# Interface variants of a minibinder against an IS110 family transposase

The binder covered a surface formed largely by β-strands of an IS110 family transposase from Cellvibrionaceae, where hydrophobic side chains lay among charged ones. All structures and binding outcomes were computed predictions, not measurements.

Target sequence: MNTTTAAHIDRSERNVGIDIGKSTLDVCIFELDVYLQYPNTTEGIRELIKKLSRYNLTRILVEATGGYERGLVEVCAEKELPVIIVQPT

Starting binder, 69 residues: QYNFGLPDLEETGFNEDETLKAIIKIMIIILKVERRLEEDPESEELRRIKAMLERKLAHFERVYAELLQ

Modelled complex:
Amino acid sequence: MNTTTAAHIDRSERNVGIDIGKSTLDVCIFELDVYLQYPNTTEGIRELIKKLSRYNLTRILVEATGGYERGLVEVCAEKELPVIIVQPT
Amino acid sequence: QYNFGLPDLEETGFNEDETLKAIIKIMIIILKVERRLEEDPESEELRRIKAMLERKLAHFERVYAELLQ
């Protein structure tokens, strides 16, 4: 039961988390419970950003992953998207 | 004993962004386990992994709620 998370979800926000792998981008829009997957390629990143442009994004949360995040982060920066890099666990 | 690159339950000092990212990562991993369980519904290993992930999720949801107070 995820009632604690439901009690604290600000439905006006769009917090996107991206789990960045060598070959894949696994994406969740937290407030909407929307899950997406794209290849970690120039084309996949472009398609992901196109999809995300349909939303008013609050934060895009990514972990530093030893370089696999670089392509996504560079495009986000170029488009002035609100990317935040957090410490990996 | 799978860690999935997730913080230990004993780690502290996470800020709101770090905690929310951990929650989202766990949610993504649970989805992947659920998809594999659709293909192998009797896997005791996958059910045990899912139960462990659900405990981690509950923990970080509590941490997140406390941070937002």

The binder's first helix supplied most of the interface. Its Leu20, Ile24, Met27, Ile28 and Leu31 lay across a patch including target Leu61, Gly17, Cys28, Phe30 and Tyr35. Binder Asp17, Lys25 and Lys32 formed salt bridges with target Arg59, Glu63 and Asp26, respectively. Each trial changed the incumbent, meaning the best binder design so far.

## 1. p.Ile24Val and p.Lys25Thr

Carrying p.Ile24Val and p.Lys25Thr, the binder was predicted to attach far less firmly. Ile24 had rested on target Gly17, Cys28 and Phe30, while Lys25 had reached target Asp19 and Glu63. The variant could not be placed reliably, so lost bulk and lost charge both remained possible causes.

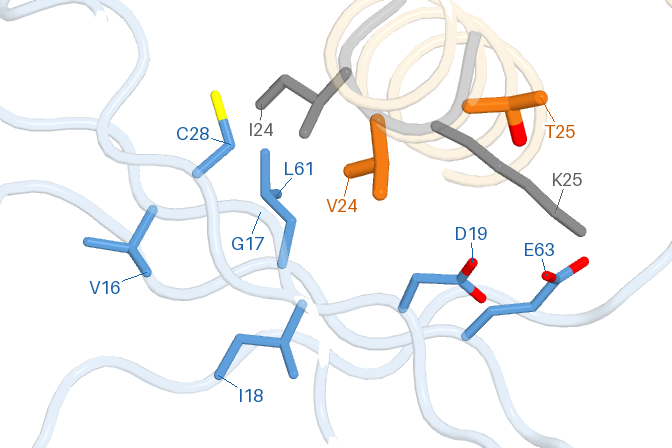
Changes p.Ile24Val and p.Lys25Thr, with old side chains gray, new ones orange, and target residues including Gly17, Asp19 and Glu63 blue. Throughout, dashed lines are the polar contacts of just the one model drawn; the discussion ignores those that don't recur across predictions.

## 2. p.Ile24Met

With p.Ile24Met, the design was expected to be a far weaker binder than the incumbent. No dependable binding arrangement emerged. Methionine is hydrophobic but longer and unbranched, and may have fitted poorly over target Gly17 and Phe30.

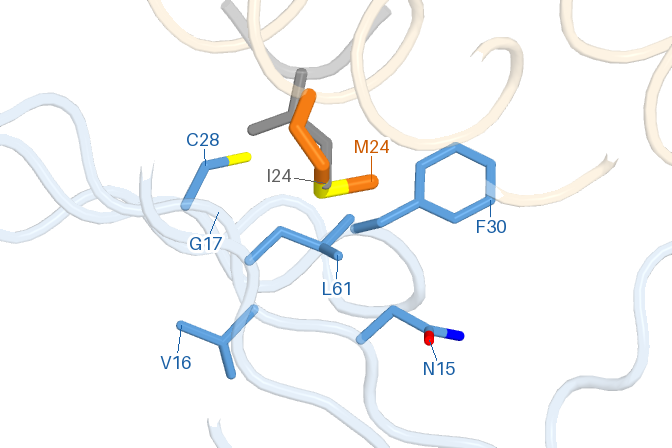
Change p.Ile24Met beside target Gly17, Cys28 and Phe30.

## 3. p.Leu20Val and p.Ile28Val

When p.Leu20Val and p.Ile28Val were applied, the incumbent remained by far the better predicted binder. Leu20 had contacted target Asn15, Phe30 and Leu61, and Ile28 target Asp26, Cys28 and Tyr35. Shortening both plausibly removed too much packing, although the variant's placement was too uncertain to show this.

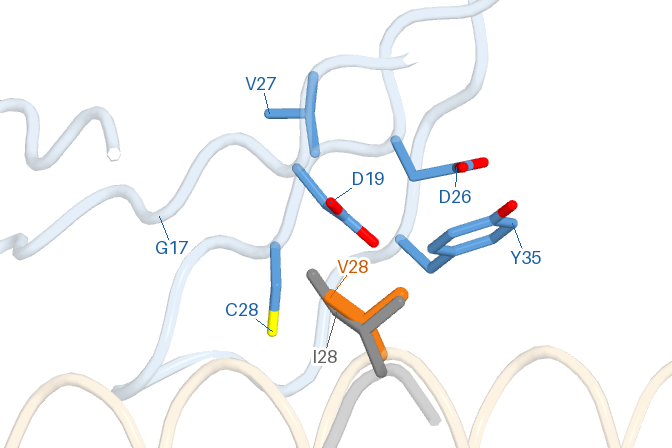
Change p.Ile28Val near target Asp26, Cys28 and Tyr35.

## 4. p.Lys21Tyr

Carrying p.Lys21Tyr, the binder was predicted to attach more firmly, and it became the incumbent. Tyrosine met the same target residues as lysine: Leu61, Val62, Glu63 and Val86. Its broad ring probably covered this largely nonpolar patch better than a flexible, charged chain. Elsewhere, binder Glu16 gained a salt bridge to target Arg59, while binder Pro7 and Ala65 lost their target contacts.

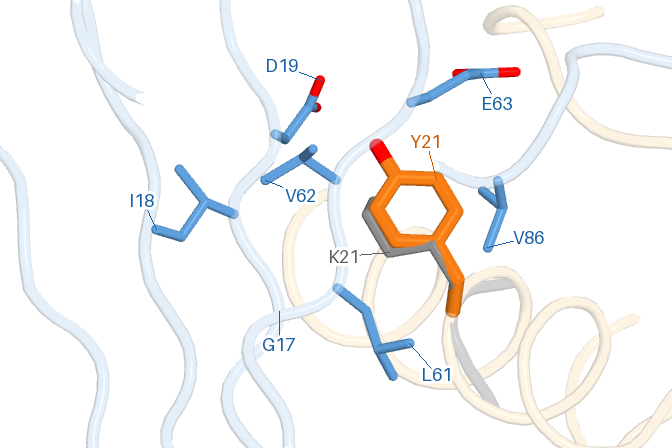
Change p.Lys21Tyr among target Leu61, Val62, Glu63 and Val86.

## 5. p.Ala22Ile and p.Leu31His

With p.Ala22Ile and p.Leu31His, the design was expected to be a stronger binder than the incumbent, and both changes were carried forward. His31 retained leucine's contact with target Tyr35 and added a hydrogen bond to target Asp33. Binder Ile23 gained contact with target Phe30, and binder Met27 exchanged target Tyr35 for Cys28 and Asp33. Position 22 made no consistent target contact, so the hydrogen bond was a plausible explanation, but neither change was tested alone.

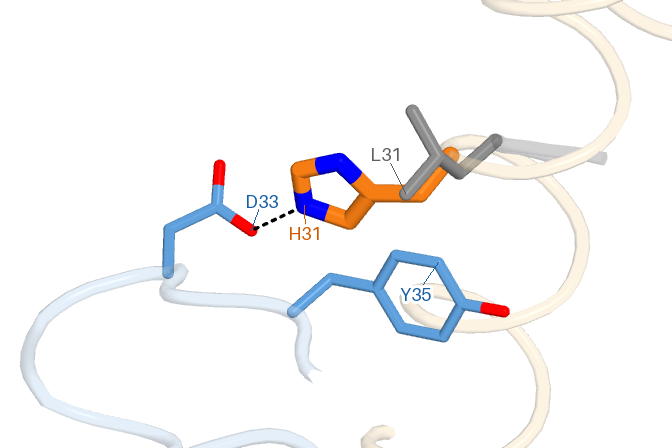
Change p.Leu31His beside target Asp33 and Tyr35.

## 6. p.Tyr21His and p.Met27Ile

When p.Tyr21His and p.Met27Ile were applied, the incumbent remained the better predicted binder. His21 kept tyrosine's partners and hydrogen-bonded to the backbone of target Ile18. Ile27 touched target Phe30 but no longer Cys28 or Asp33, and binder Glu16 and Tyr64 lost their links to target Arg59. These losses may have outweighed the added bond.

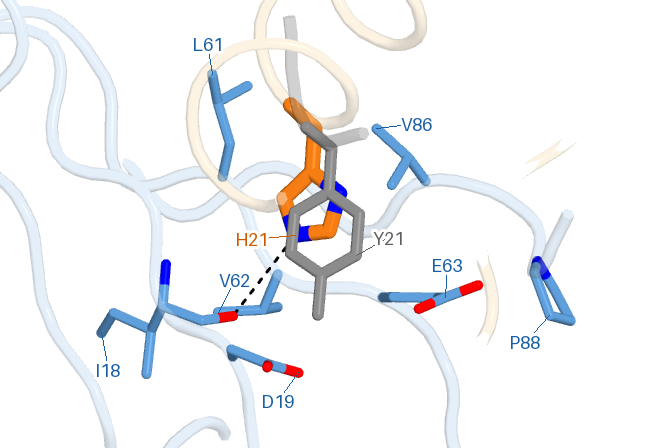
Change p.Tyr21His near target Ile18, Leu61 and Val86.

## 7. p.Ile23Val and p.Ile49Leu

Carrying p.Ile23Val and p.Ile49Leu, the binder was predicted to attach about as firmly, and neither change was kept. Valine preserved the contact with target Phe30, suggesting that isoleucine's extra carbon was dispensable. Position 49, in the binder's second helix, had no persistent target contact in either form.

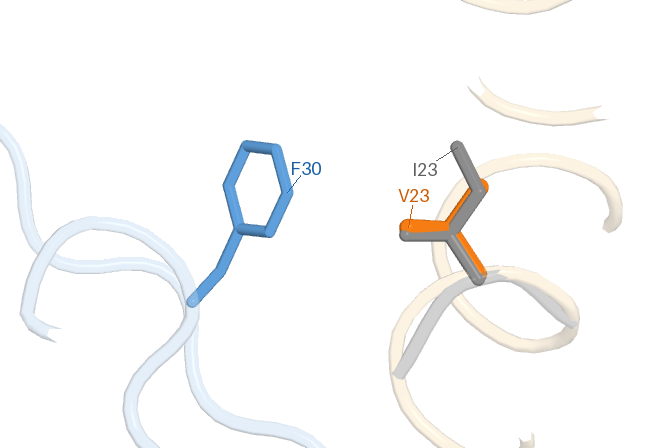
Change p.Ile23Val beside target Phe30.

## 8. p.Lys25His and p.Ile28Tyr

With p.Lys25His and p.Ile28Tyr, the design was expected to be a far weaker binder than the incumbent. His25 lacked lysine's salt bridge to target Glu63 and only grazed target Leu61 and Val86. Whereas Ile28 had sat on target Asp26, Val27, Cys28 and Tyr35, Tyr28 met target Gly17, Ile18, Phe30 and Glu63, hydrogen-bonding to the Ile18 backbone. The helix had apparently shifted, perhaps through added bulk, lost charge or both.

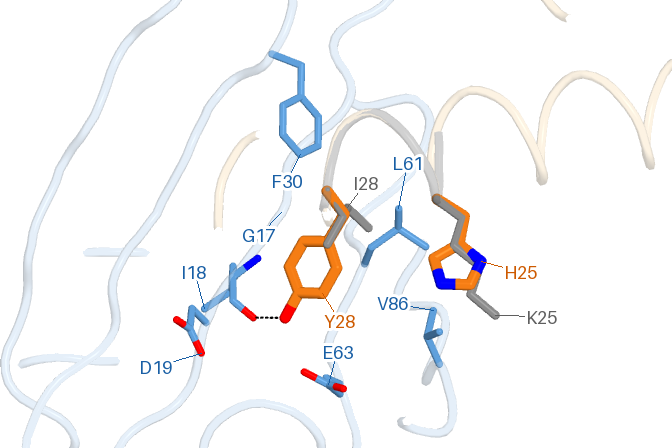
Changes p.Lys25His and p.Ile28Tyr near target Ile18, Phe30 and Glu63, with the old binder superposed on the new pose.

## 9. p.Ile24Val

When p.Ile24Val was applied alone, the incumbent was roughly matched in predicted binding and was retained. Valine, β-branched like isoleucine, still met target Gly17 and Phe30 and also touched Cys28. This pointed toward p.Lys25Thr, or the combination, as the liability in trial 1, although the incumbent had since changed.

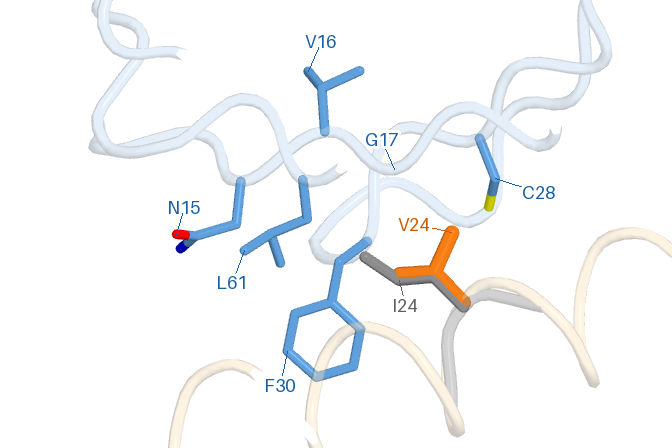
Change p.Ile24Val among target Gly17, Cys28 and Phe30.

## 10. p.Asp17Pro

Carrying p.Asp17Pro, the binder was predicted to attach with about equal firmness, and the change was not kept. Aspartate's salt bridge to target Arg59 and packing against target Leu61 and Ile84 gave way to glancing contacts. Binder Tyr21 gained a possibly compensating hydrogen bond to the backbone of target Ile18. Proline is also generally best tolerated near the start of a helix.

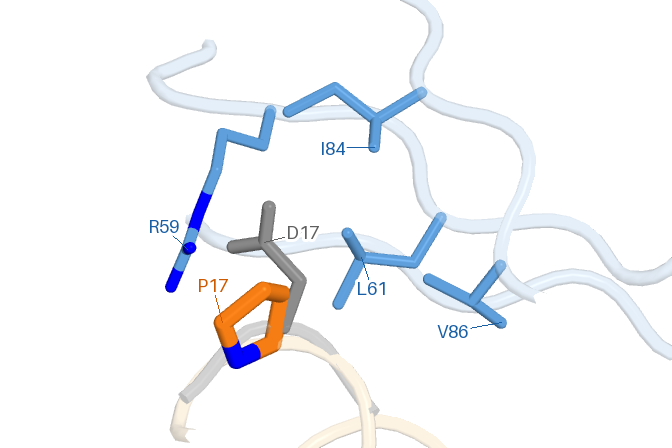
Change p.Asp17Pro near target Arg59, Leu61 and Ile84.

## 11. p.Ile28Thr and p.His31Ile

With p.Ile28Thr and p.His31Ile, the design was expected to be a far weaker binder than the incumbent. Each new side chain touched only target Tyr35. The smaller, polar Thr28 gave up target Asp26, Val27 and Cys28, and Ile31 could not hydrogen-bond to target Asp33. The salt bridges to target Arg59 also disappeared, suggesting a wider disturbance.

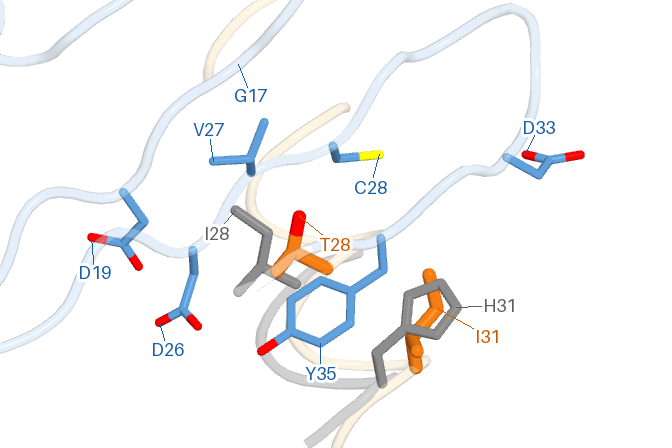
Changes p.Ile28Thr and p.His31Ile beside target Cys28, Asp33 and Tyr35.

## 12. p.Glu18Asp

When p.Glu18Asp was applied, the incumbent was approximately equalled in predicted binding and stayed in place. Glutamate had only brushed target Val86 and Gln87. Aspartate hydrogen-bonded to the Gln87 backbone and, along with binder Phe14, touched target Pro88. These contacts near the target's chain end apparently added little.

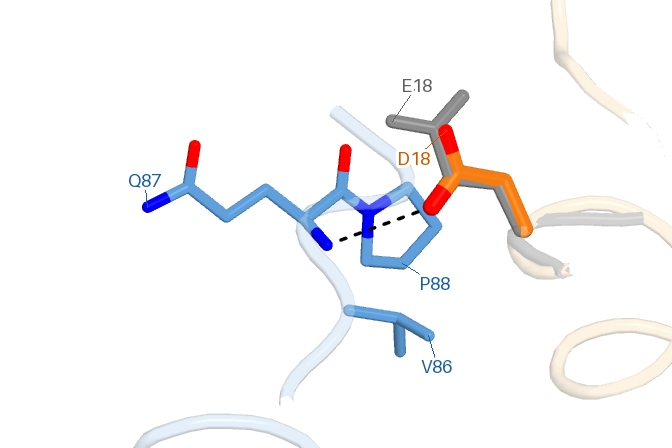
Change p.Glu18Asp near target Val86, Gln87 and Pro88.

## 13. p.Ile28Ser and p.Arg35Met

Carrying p.Ile28Ser and p.Arg35Met, the binder was predicted to attach less firmly. Of isoleucine's partners, Ser28 retained only target Tyr35. Binder Arg35 had also leaned on that tyrosine, whereas Met35 made no lasting contact. Binder Ile23 and Met27 lost contacts too, so reduced packing was a likely cause.

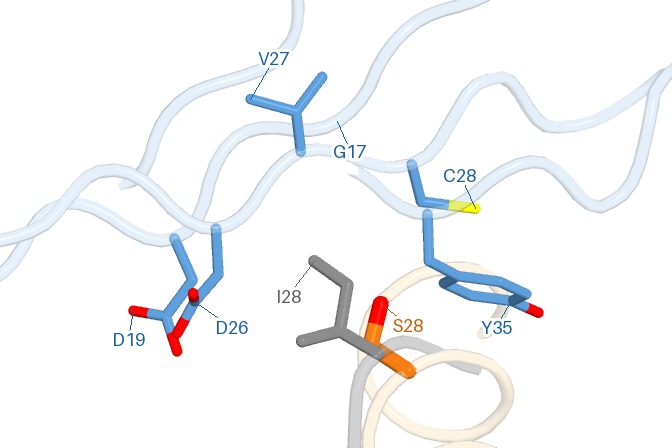
Change p.Ile28Ser among target Asp26, Val27, Cys28 and Tyr35.

## 14. p.Ile28Asn and p.Lys32Arg

With p.Ile28Asn and p.Lys32Arg, the design was expected to be a weaker binder than the incumbent. Asn28 hydrogen-bonded to the backbone of target Asp26 but left Val27, Cys28 and Tyr35. Arg32 kept lysine's salt bridge to target Asp26 and added one to Asp19, while binder His31 lost its bond to target Asp33. The new polar contacts seemingly could not repay the losses.

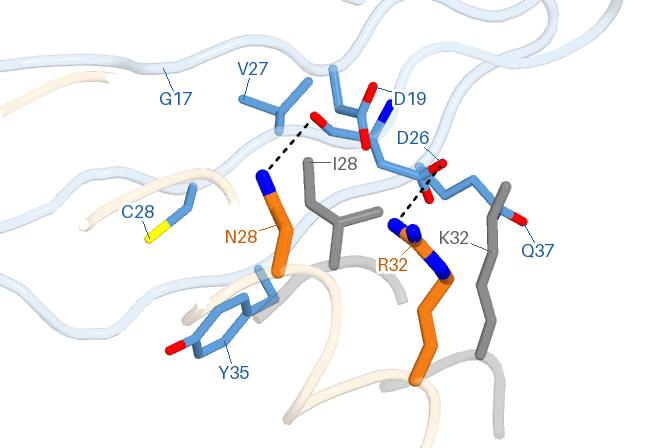
Changes p.Ile28Asn and p.Lys32Arg near target Asp19, Asp26 and Tyr35.

## 15. p.Asp17Tyr and p.Ile24Val

When p.Asp17Tyr and p.Ile24Val were applied, the incumbent was roughly matched in predicted binding and was kept. Tyr17 lay against target Arg59, Leu61 and Ile84 without aspartate's salt bridge, and Val24 behaved as in trial 9. Binder Tyr21 again bonded to the backbone of target Ile18. Charge at binder position 17 thus appeared optional.

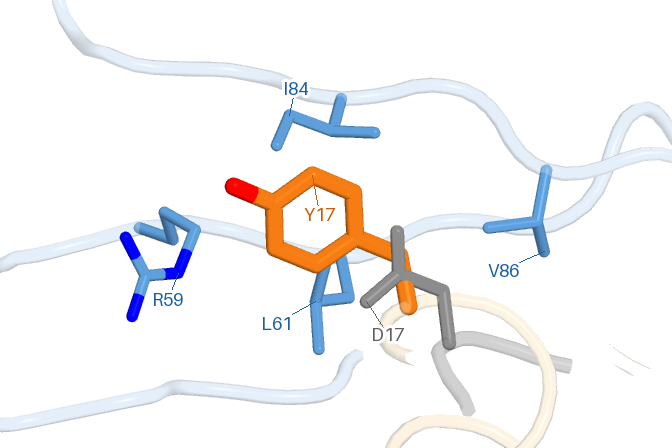
Change p.Asp17Tyr beside target Arg59, Leu61 and Ile84.

## 16. p.Leu20Arg

Carrying p.Leu20Arg, the binder was predicted to attach less firmly. Arginine kept leucine's contact with target Leu61, lost Asn15 and Phe30, and brought a positive charge close to target Arg59, whose salt bridge to binder Glu16 disappeared. Repulsion and lost hydrophobic packing probably both contributed.

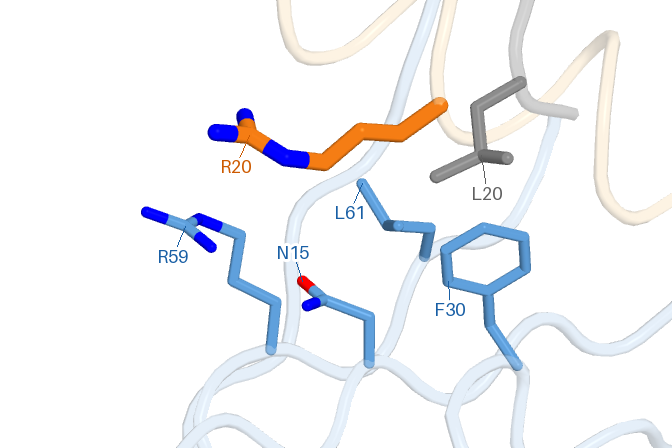
Change p.Leu20Arg among target Asn15, Phe30, Arg59 and Leu61.

## Final design and target preferences

The best design was that of trial 5, carrying p.Lys21Tyr, p.Ala22Ile and p.Leu31His. Its predicted binding was far better than that of the start, and its interface was modelled with confidence.

Final binder: QYNFGLPDLEETGFNEDETLYIIIKIMIIIHKVERRLEEDPESEELRRIKAMLERKLAHFERVYAELLQ

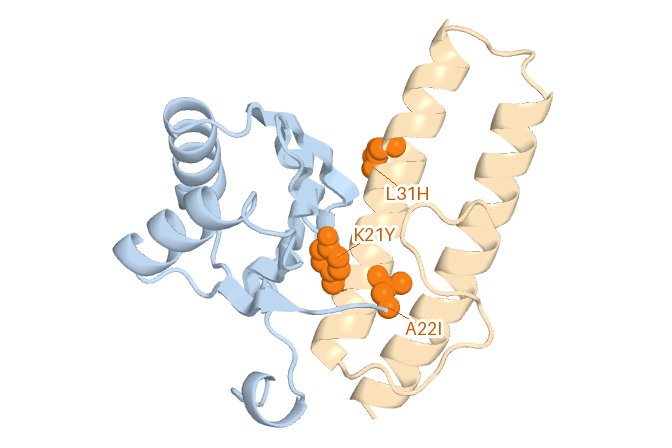
The final complex, with the target pale blue, the binder pale orange, and side chains differing from the start as orange spheres.

The predictions favored a helix with a hydrophobic face: binder Leu20 and a β-branched residue at 24 against target Phe30, Tyr21 over target Leu61 and Val86, and Met27 and Ile28 against target Cys28. Polar side chains complemented the acidic residues, with binder Lys25, His31 and Lys32 meeting target Glu63, Asp33 and Asp26, respectively. Support for positions 25, 27, 28, 31 and 32 came only from paired changes, although every variant replacing Ile28 fared worse.

Binder positions 17, 18 and 23 tolerated the substitutions tried. The predictions disfavored methionine at 24, arginine at 20 beside target Arg59, and variants that removed Lys25 or traded the packing of Ile28 for a smaller, polar or bulky aromatic side chain.